User: The target is HpaR, the homoprotocatechuate degradation operon regulator from Alphaproteobacteria.

Target sequence: MIGSSKLAERPKADTLPPIRQSLPMAFLRAREAVMARFRPLLAAHDVSEQQWRVIRVLGESGPLDATEVARRCCIMKPSLTRIIRALAQRKLIIRRKDDDDGRRLILDATPKAHEMITSMMPQINVVYDALEQEFGKDRLEQLLVILEELTETRPS

Starting minibinder: SKERARILLKALEELLRILDKNGDYFEIIAVVLAEVMEYYSGDGDEIEELLEEFNNSDGDDDEFIKALREIIERWIRKYREKVEKQ

Predicted starting complex, target first:
Amino acid sequence: MIGSSKLAERPKADTLPPIRQSLPMAFLRAREAVMARFRPLLAAHDVSEQQWRVIRVLGESGPLDATEVARRCCIMKPSLTRIIRALAQRKLIIRRKDDDDGRRLILDATPKAHEMITSMMPQINVVYDALEQEFGKDRLEQLLVILEELTETRPS
Amino acid sequence: SKERARILLKALEELLRILDKNGDYFEIIAVVLAEVMEYYSGDGDEIEELLEEFNNSDGDDDEFIKALREIIERWIRKYREKVEKQ
Repeated sequence: MIGSSKLAERPKADTLPPIRQSLPMAFLRAREAVMARFRPLLAAHDVSEQQWRVIRVLGESGPLDATEVARRCCIMKPSLTRIIRALAQRKLIIRRKDDDDGRRLILDATPKAHEMITSMMPQINVVYDALEQEFGKDRLEQLLVILEELTETRPS
Repeated sequence: SKERARILLKALEELLRILDKNGDYFEIIAVVLAEVMEYYSGDGDEIEELLEEFNNSDGDDDEFIKALREIIERWIRKYREKVEKQ
């Protein structure tokens, strides 16, 4: 489609902007639509979405300090503290002090967490296969590229 | 205006529905609510204050979710009245 106007630079308060011009609302709705498909899989493994985000970030990135985990997972400090305790009790993550700063907490996924991620991958792939069939594989790939580019945009 | 109030009302109702459906979204919903309120009414301060208070304490998720729900419900009542009073 040609002719989509670019987003207004700064919409005035007295205009009638459609709700779709609220990018945060659009992202939340899109996120819910996607995550609803994963929710049965997460429930089957007795993990909340927040817990899963922490497991996935550590599994992909390796050890990280708690501040960086909070930032990457979009989880506030009090909630992360409870999540860390719950995951450690299940032996899905470990905690250790930073070698350079003994007051910093380093988090890492355990072999048990890696096994959980690996066991879930076939069902994760089924969800993505369904999305590709329903939404279009090329469209999904383009969407991911656009979202990555948007994430790298910085405020001036 | 009446149309802006209608748009905001629909956004607030959707945020409440998402919050009720999945409480794990409460932090993201709070951020989105602050942005929506600031954009449409210029009043995102109440939510930003709630987020700051939660982040600076040993915060109880259930207490935060309850406070967030009450704020959303109050704004829904306000804008429902605006839509109906025209």

Expert: All structures and binding outcomes here are computed, not measured.

User: What does Y25I do in the binder?

Expert: It ranks higher and becomes the running best. In a binder loop, Tyr25 touched the target's Leu28, Arg31, Glu32 and Glu49, hydrogen bonding to Arg31 and Glu32. Ile25 keeps only a Glu32 contact, but the binder gains contacts elsewhere, including Ala11 against target Met25 and an Asn22 hydrogen bond to target Glu49. The smaller side chain may let its neighbors settle in.

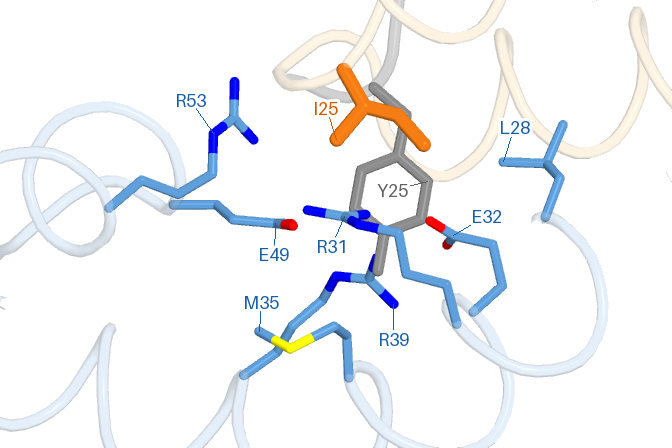
Y25I near target Arg31, Glu32 and Glu49, with the old side chain gray, the new one orange and target residues blue. Throughout, dashed lines are the polar contacts of just the one model drawn; the text follows the consensus of the predictions, so the two can differ.

User: And I18F, in the first helix?

Expert: Predicted binding improves, so the swap stays. Ile18 lay against the target's Leu28 and Glu32, and Phe18 also reaches Arg29. The broad ring probably covers more of the leucine and the nonpolar stems of the charged residues.

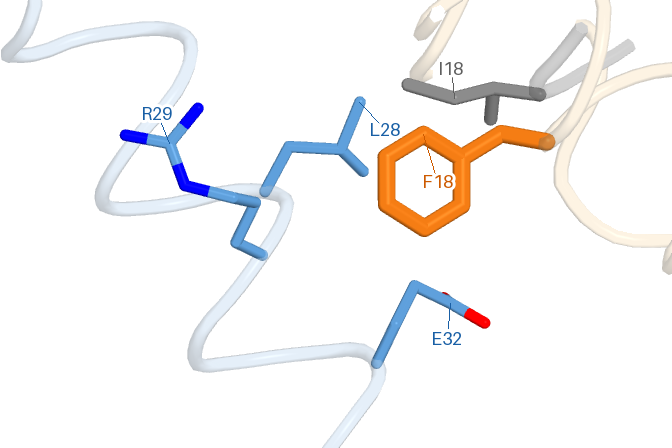
I18F beside target Leu28, Arg29 and Glu32.

User: How about F54Y with D61E?

Expert: The pair is predicted to stabilize the complex, and both carry forward. In the third helix, Tyr54 retains the ring's contacts with target Met76 and Pro78 and adds hydrogen bonds to Ser79 and Arg82. In the fourth, Glu61 keeps the aspartate's salt bridge to Arg82 but loses its bond to Ser79. The new hydroxyl may help, though neither swap is isolated.

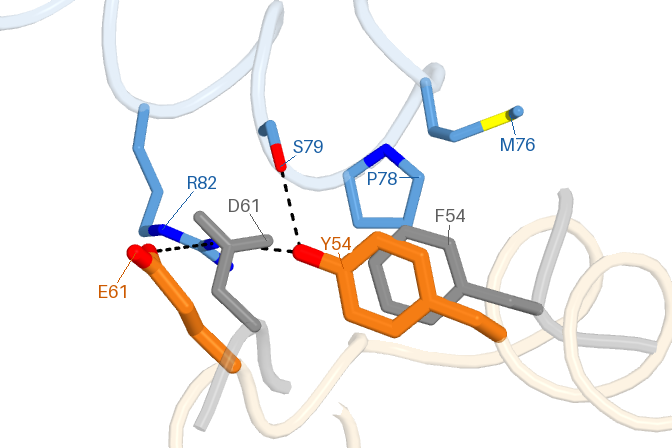
F54Y and D61E with target Met76, Pro78, Ser79 and Arg82.

User: What about E3K, A11G, E14M and F18L together?

Expert: Predicted affinity is far lower, and the running best stands. Met14 cannot form Glu14's salt bridge to target Arg29, and Leu18 no longer reaches that arginine. Gly11 only grazes target Met25, as Lys3 does target Asp14. Losing hold of Arg29 is a plausible cause, and glycine may also loosen the helix.

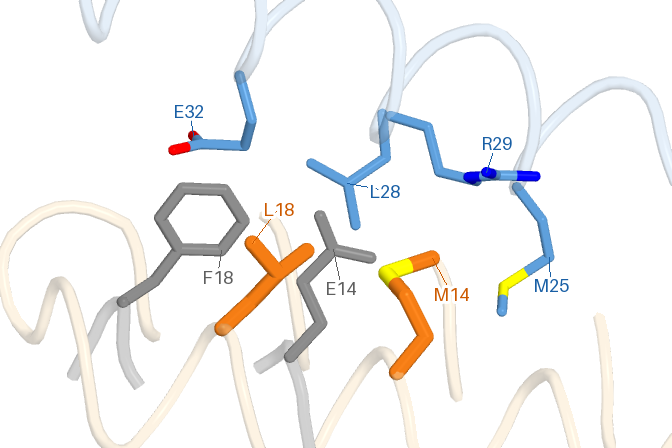
F18L and E14M facing target Met25, Leu28, Arg29 and Glu32.

User: And E14K alone?

Expert: This mutant ranks far lower and is dropped. Glu14 rested against target Met25 and paired with Arg29, whereas the mutant has no reliable binding pose. Lysine would bring a positive charge up to that arginine, likely turning attraction into repulsion.

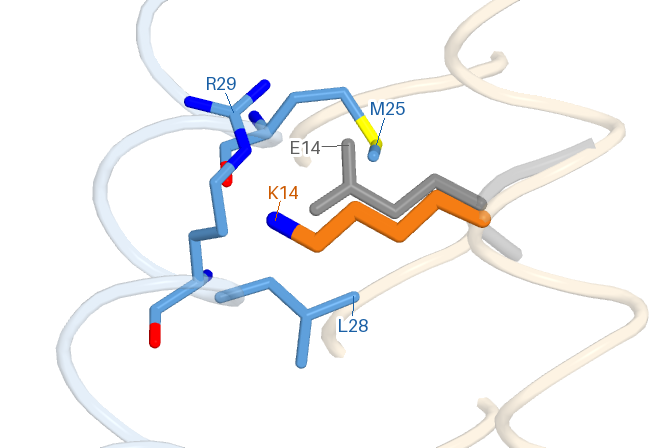
E14K laid onto the earlier pose, near target Met25, Leu28 and Arg29.

User: What happens with E3D, I25V, E27L and Y54F?

Expert: They are predicted to be strongly deleterious, so none stays. The mutant cannot be placed with confidence, leaving only the old contacts to reason from. Leucine cannot supply the second-helix Glu27's hydrogen bonds to target Gln50, Ser79 and the Met76 backbone, and Phe54 lacks the hydroxyl that bonded to Ser79 and Arg82. Those losses seem likelier causes than shortening binder residues 3 and 25.

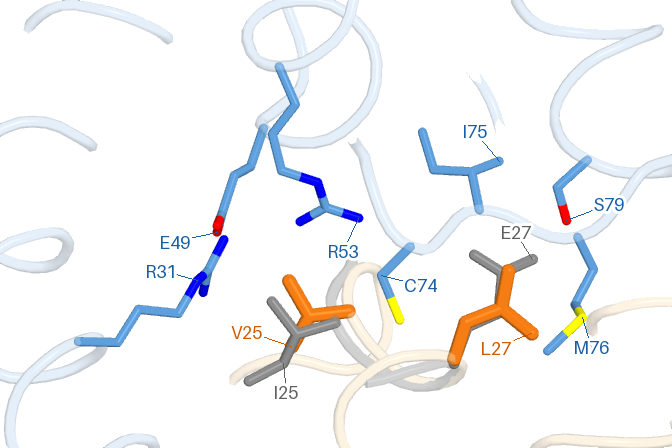
E27L and I25V laid onto the earlier pose, near target Arg31, Glu49, Met76 and Ser79.

User: How do D24N, Y54L and G59W fare?

Expert: They rank much lower and are discarded. Again the pose is uncertain. The binder's Asp24 had bonded to the backbone of target Glu49, Tyr54 had covered Met76 and Pro78, and Gly59's backbone had bonded to Arg82. Losing the tyrosine or crowding a loop with tryptophan could each be costly.

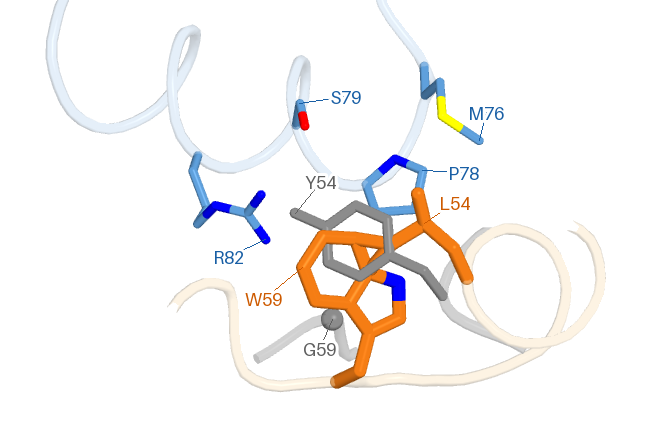
Y54L and G59W with target Met76, Pro78, Ser79 and Arg82.

User: What of A11N, L51I and N55Q?

Expert: Predicted affinity is higher, making this the running best. Asn11 still meets target Met25, and Ile51 still meets Met76. In the third helix, Gln55 preserves the asparagine's hydrogen bond to the target's Lys77 backbone while also reaching Met76. That extra length may help enclose the methionine, but the credit belongs to the set.

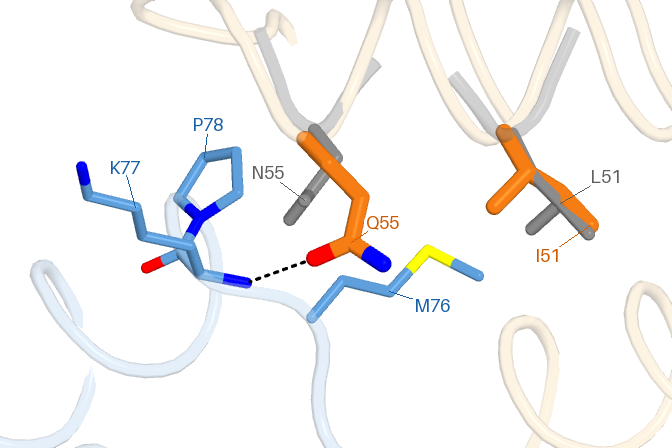
N55Q and L51I beside target Met76, Lys77 and Pro78.

User: And R4M, I7Q and G59M?

Expert: Predicted binding is essentially unchanged, so the running best remains. Binder positions 4 and 7 have no lasting target contact before or after. Target Arg82 loses its hydrogen bonds to the binder's residue 59 backbone and Tyr54, which suggests these are dispensable.

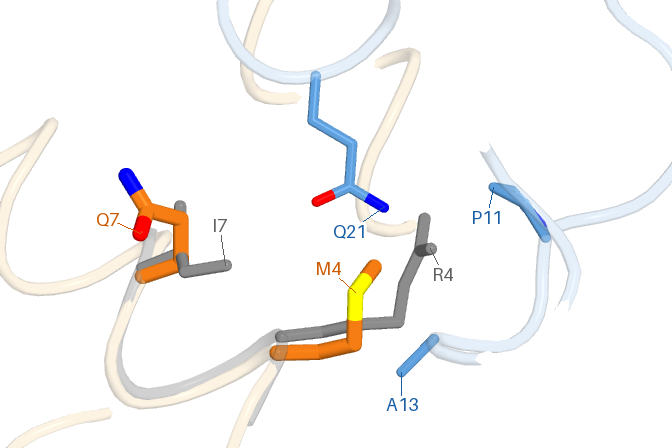
R4M and I7Q near target Pro11, Ala13 and Gln21, with the old binder laid onto the new pose.

User: What if I7Q comes with Y39E?

Expert: The combination is predicted to be neutral and is not kept. Gln7 just brushes target Ile19. In the second helix, Tyr39 skimmed target Arg20, while Glu39 hydrogen bonds to Ser22. That bond brings no evident gain here, perhaps because water competes for it.

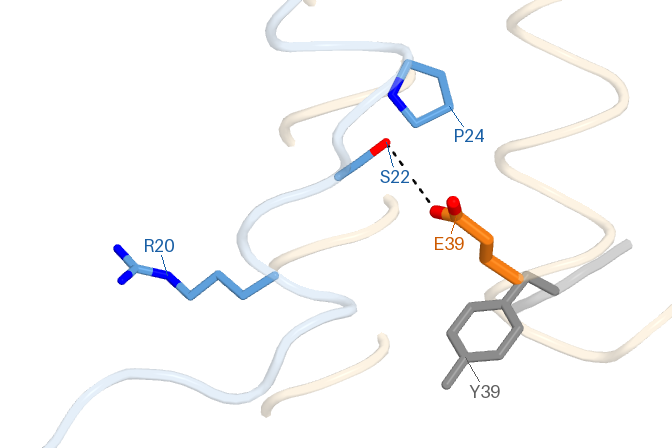
Y39E near target Arg20, Ser22 and Pro24.

User: How about I7L, F18L and Q55L?

Expert: The mutant ranks lower and is set aside. Leu18 retains target Leu28 and Glu32 but gives up Arg29. Leu55 still touches target Met76 but cannot hydrogen bond to the Lys77 backbone. Either loss could explain the drop, while position 7 stays out of steady contact.

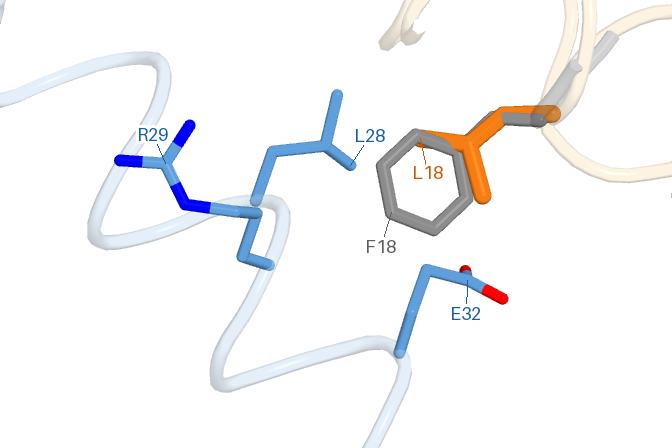
F18L against target Leu28, Arg29 and Glu32.

User: What does V31F do?

Expert: It is predicted to destabilize the complex greatly, and valine stays. Val31, in the second helix, has no steady target contact, and the mutant yields no dependable pose, so contacts don't explain this. A ring may simply be too bulky for the space.

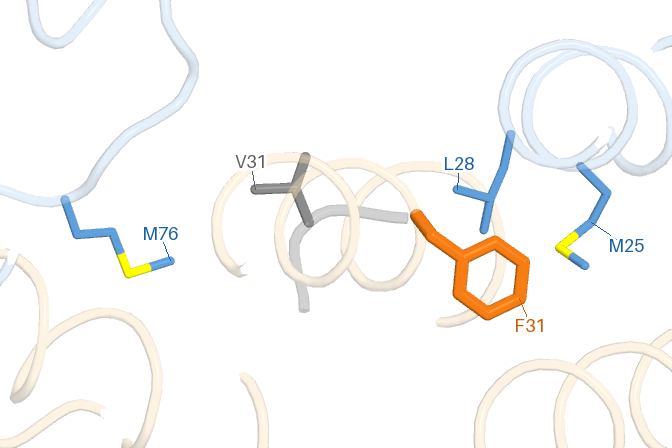
V31F laid onto the earlier pose, near target Met25, Leu28 and Met76.

User: And F26L with V36S?

Expert: Predicted binding is sharply reduced, so neither is adopted. Phe26 only grazed target Gln50 and Ser79, and Leu26 and both versions of residue 36 lack steady contacts. Elsewhere, hydrogen bonds to target Glu49 and Arg82 vanish while others form at Gln21. Direct contacts explain little, and the swaps may instead disturb how the second helix sits.

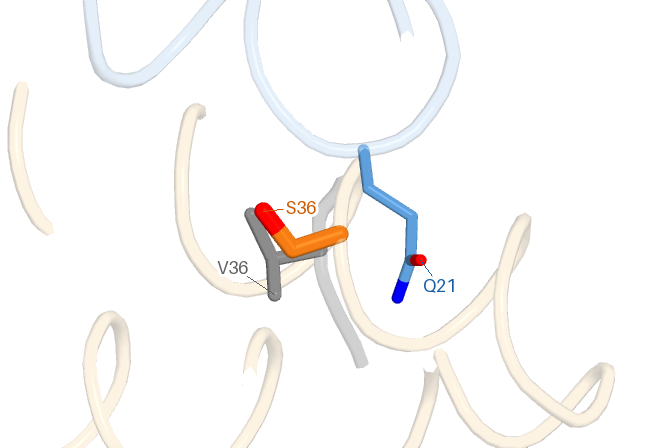
V36S with target Gln21.

User: What about R4Q, F26M and E27I?

Expert: This mutant ranks far below the running best and is dropped. Ile27 still touches target Met76 but loses Ile75 and all of Glu27's hydrogen bonds. Met26 just skims target Ser79, and Gln4 gains contacts with target Ala13 and Leu16. Those gains apparently cannot offset losing the glutamate, the Phe26 ring or both.

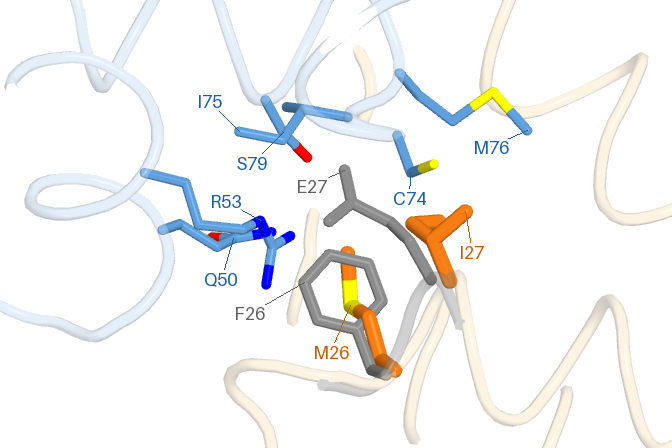
E27I and F26M near target Gln50, Ile75, Met76 and Ser79.

User: How do Y39E, G42A, G59M and K66E do together?

Expert: They are predicted to be beneficial and form the new running best. Glu39 bonds to target Ser22 and now lies against it and Pro24. Ala42, Met59 and Glu66 make no steady target contact, and the bonds from residues 54 and 59 to target Arg82 disappear again. Since Y39E and G59M each appeared in neutral mutants, Ala42, Glu66 or the combination may be responsible, possibly by steadying the binder itself.

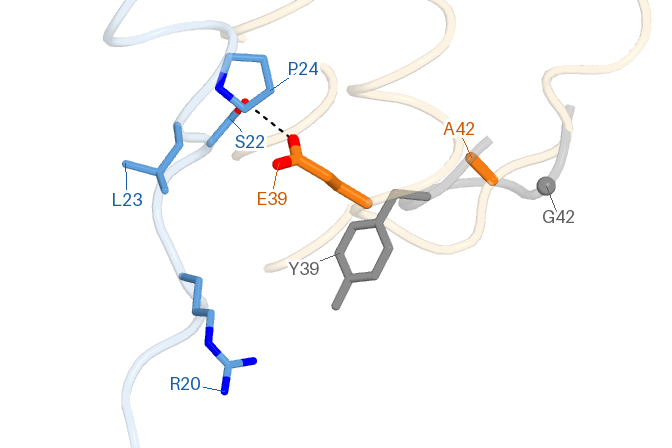
Y39E and G42A near target Arg20, Ser22, Leu23 and Pro24.

User: And F18A, E27H, I28M and I51A?

Expert: Predicted affinity falls steeply, and the running best holds. The pose shifts: Ala18 loses the ring's contacts, Ala51 scarcely reaches target Met76, and Met28 meets Arg31 where isoleucine met Cys74. His27 trades the glutamate's hydrogen bonds for a bond to the target's Cys74 backbone. Trimming hydrophobic side chains while disrupting this polar network probably unseats the binder.

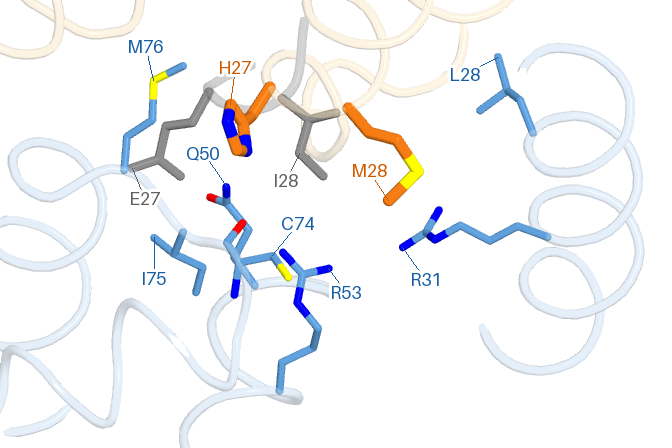
E27H and I28M near target Arg31, Gln50, Cys74 and Met76.

User: Which design is best overall?

Expert: The one carrying A11N, I18F, Y25I, Y39E, G42A, L51I, F54Y, N55Q, G59M, D61E and K66E. It ranks far higher than the start, and its interface is predicted with confidence.

Final sequence: SKERARILLKNLEELLRFLDKNGDIFEIIAVVLAEVMEEYSADGDEIEELIEEYQNSDMDEDEFIEALREIIERWIRKYREKVEKQ

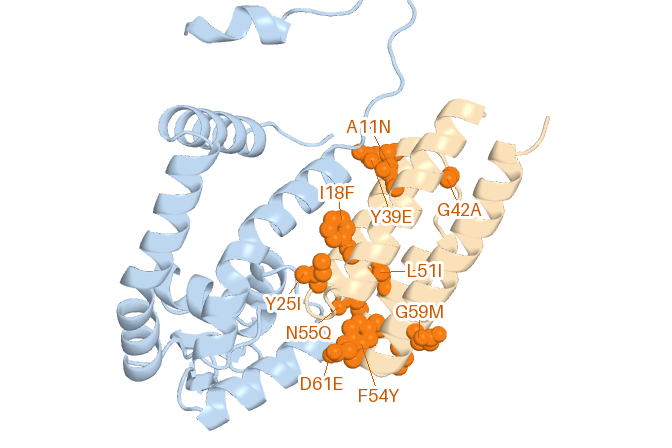
The final complex, with the target pale blue, the binder pale orange and side chains that differ from the start as orange spheres.

User: So what does this target want from a binder?

Expert: The predictions favor covering two exposed methionines and pairing with the polar groups around them. Target Met25 is covered by binder Asn11, Glu14, Leu15 and Val36. Next to it, single swaps support an acid at binder position 14 for target Arg29, an aromatic ring at 18 across Leu28, Arg29 and Glu32, and isoleucine over tyrosine at 25.

Target Met76 is surrounded by binder Glu27, Ile51, Tyr54, Gln55 and Phe64. Here the predictions favor hydrophobic bulk together with hydrogen bonding: Glu27 to target Gln50, Ser79 and the Met76 backbone, Tyr54 to Ser79, and Gln55 to the Lys77 backbone. An acid at binder position 61 pairs with target Arg82. The evidence for these choices comes from grouped swaps, so it is less certain.

The clearest things to avoid in the binder are a positive charge at 14 and a bulky ring at 31. Every mutant that shrinks Phe18 or replaces Phe26, Glu27 or Tyr54 also ranks lower, though always alongside other swaps. Positions 4 and 7 appear tolerant, and an added hydrogen bond does not by itself ensure better predicted binding.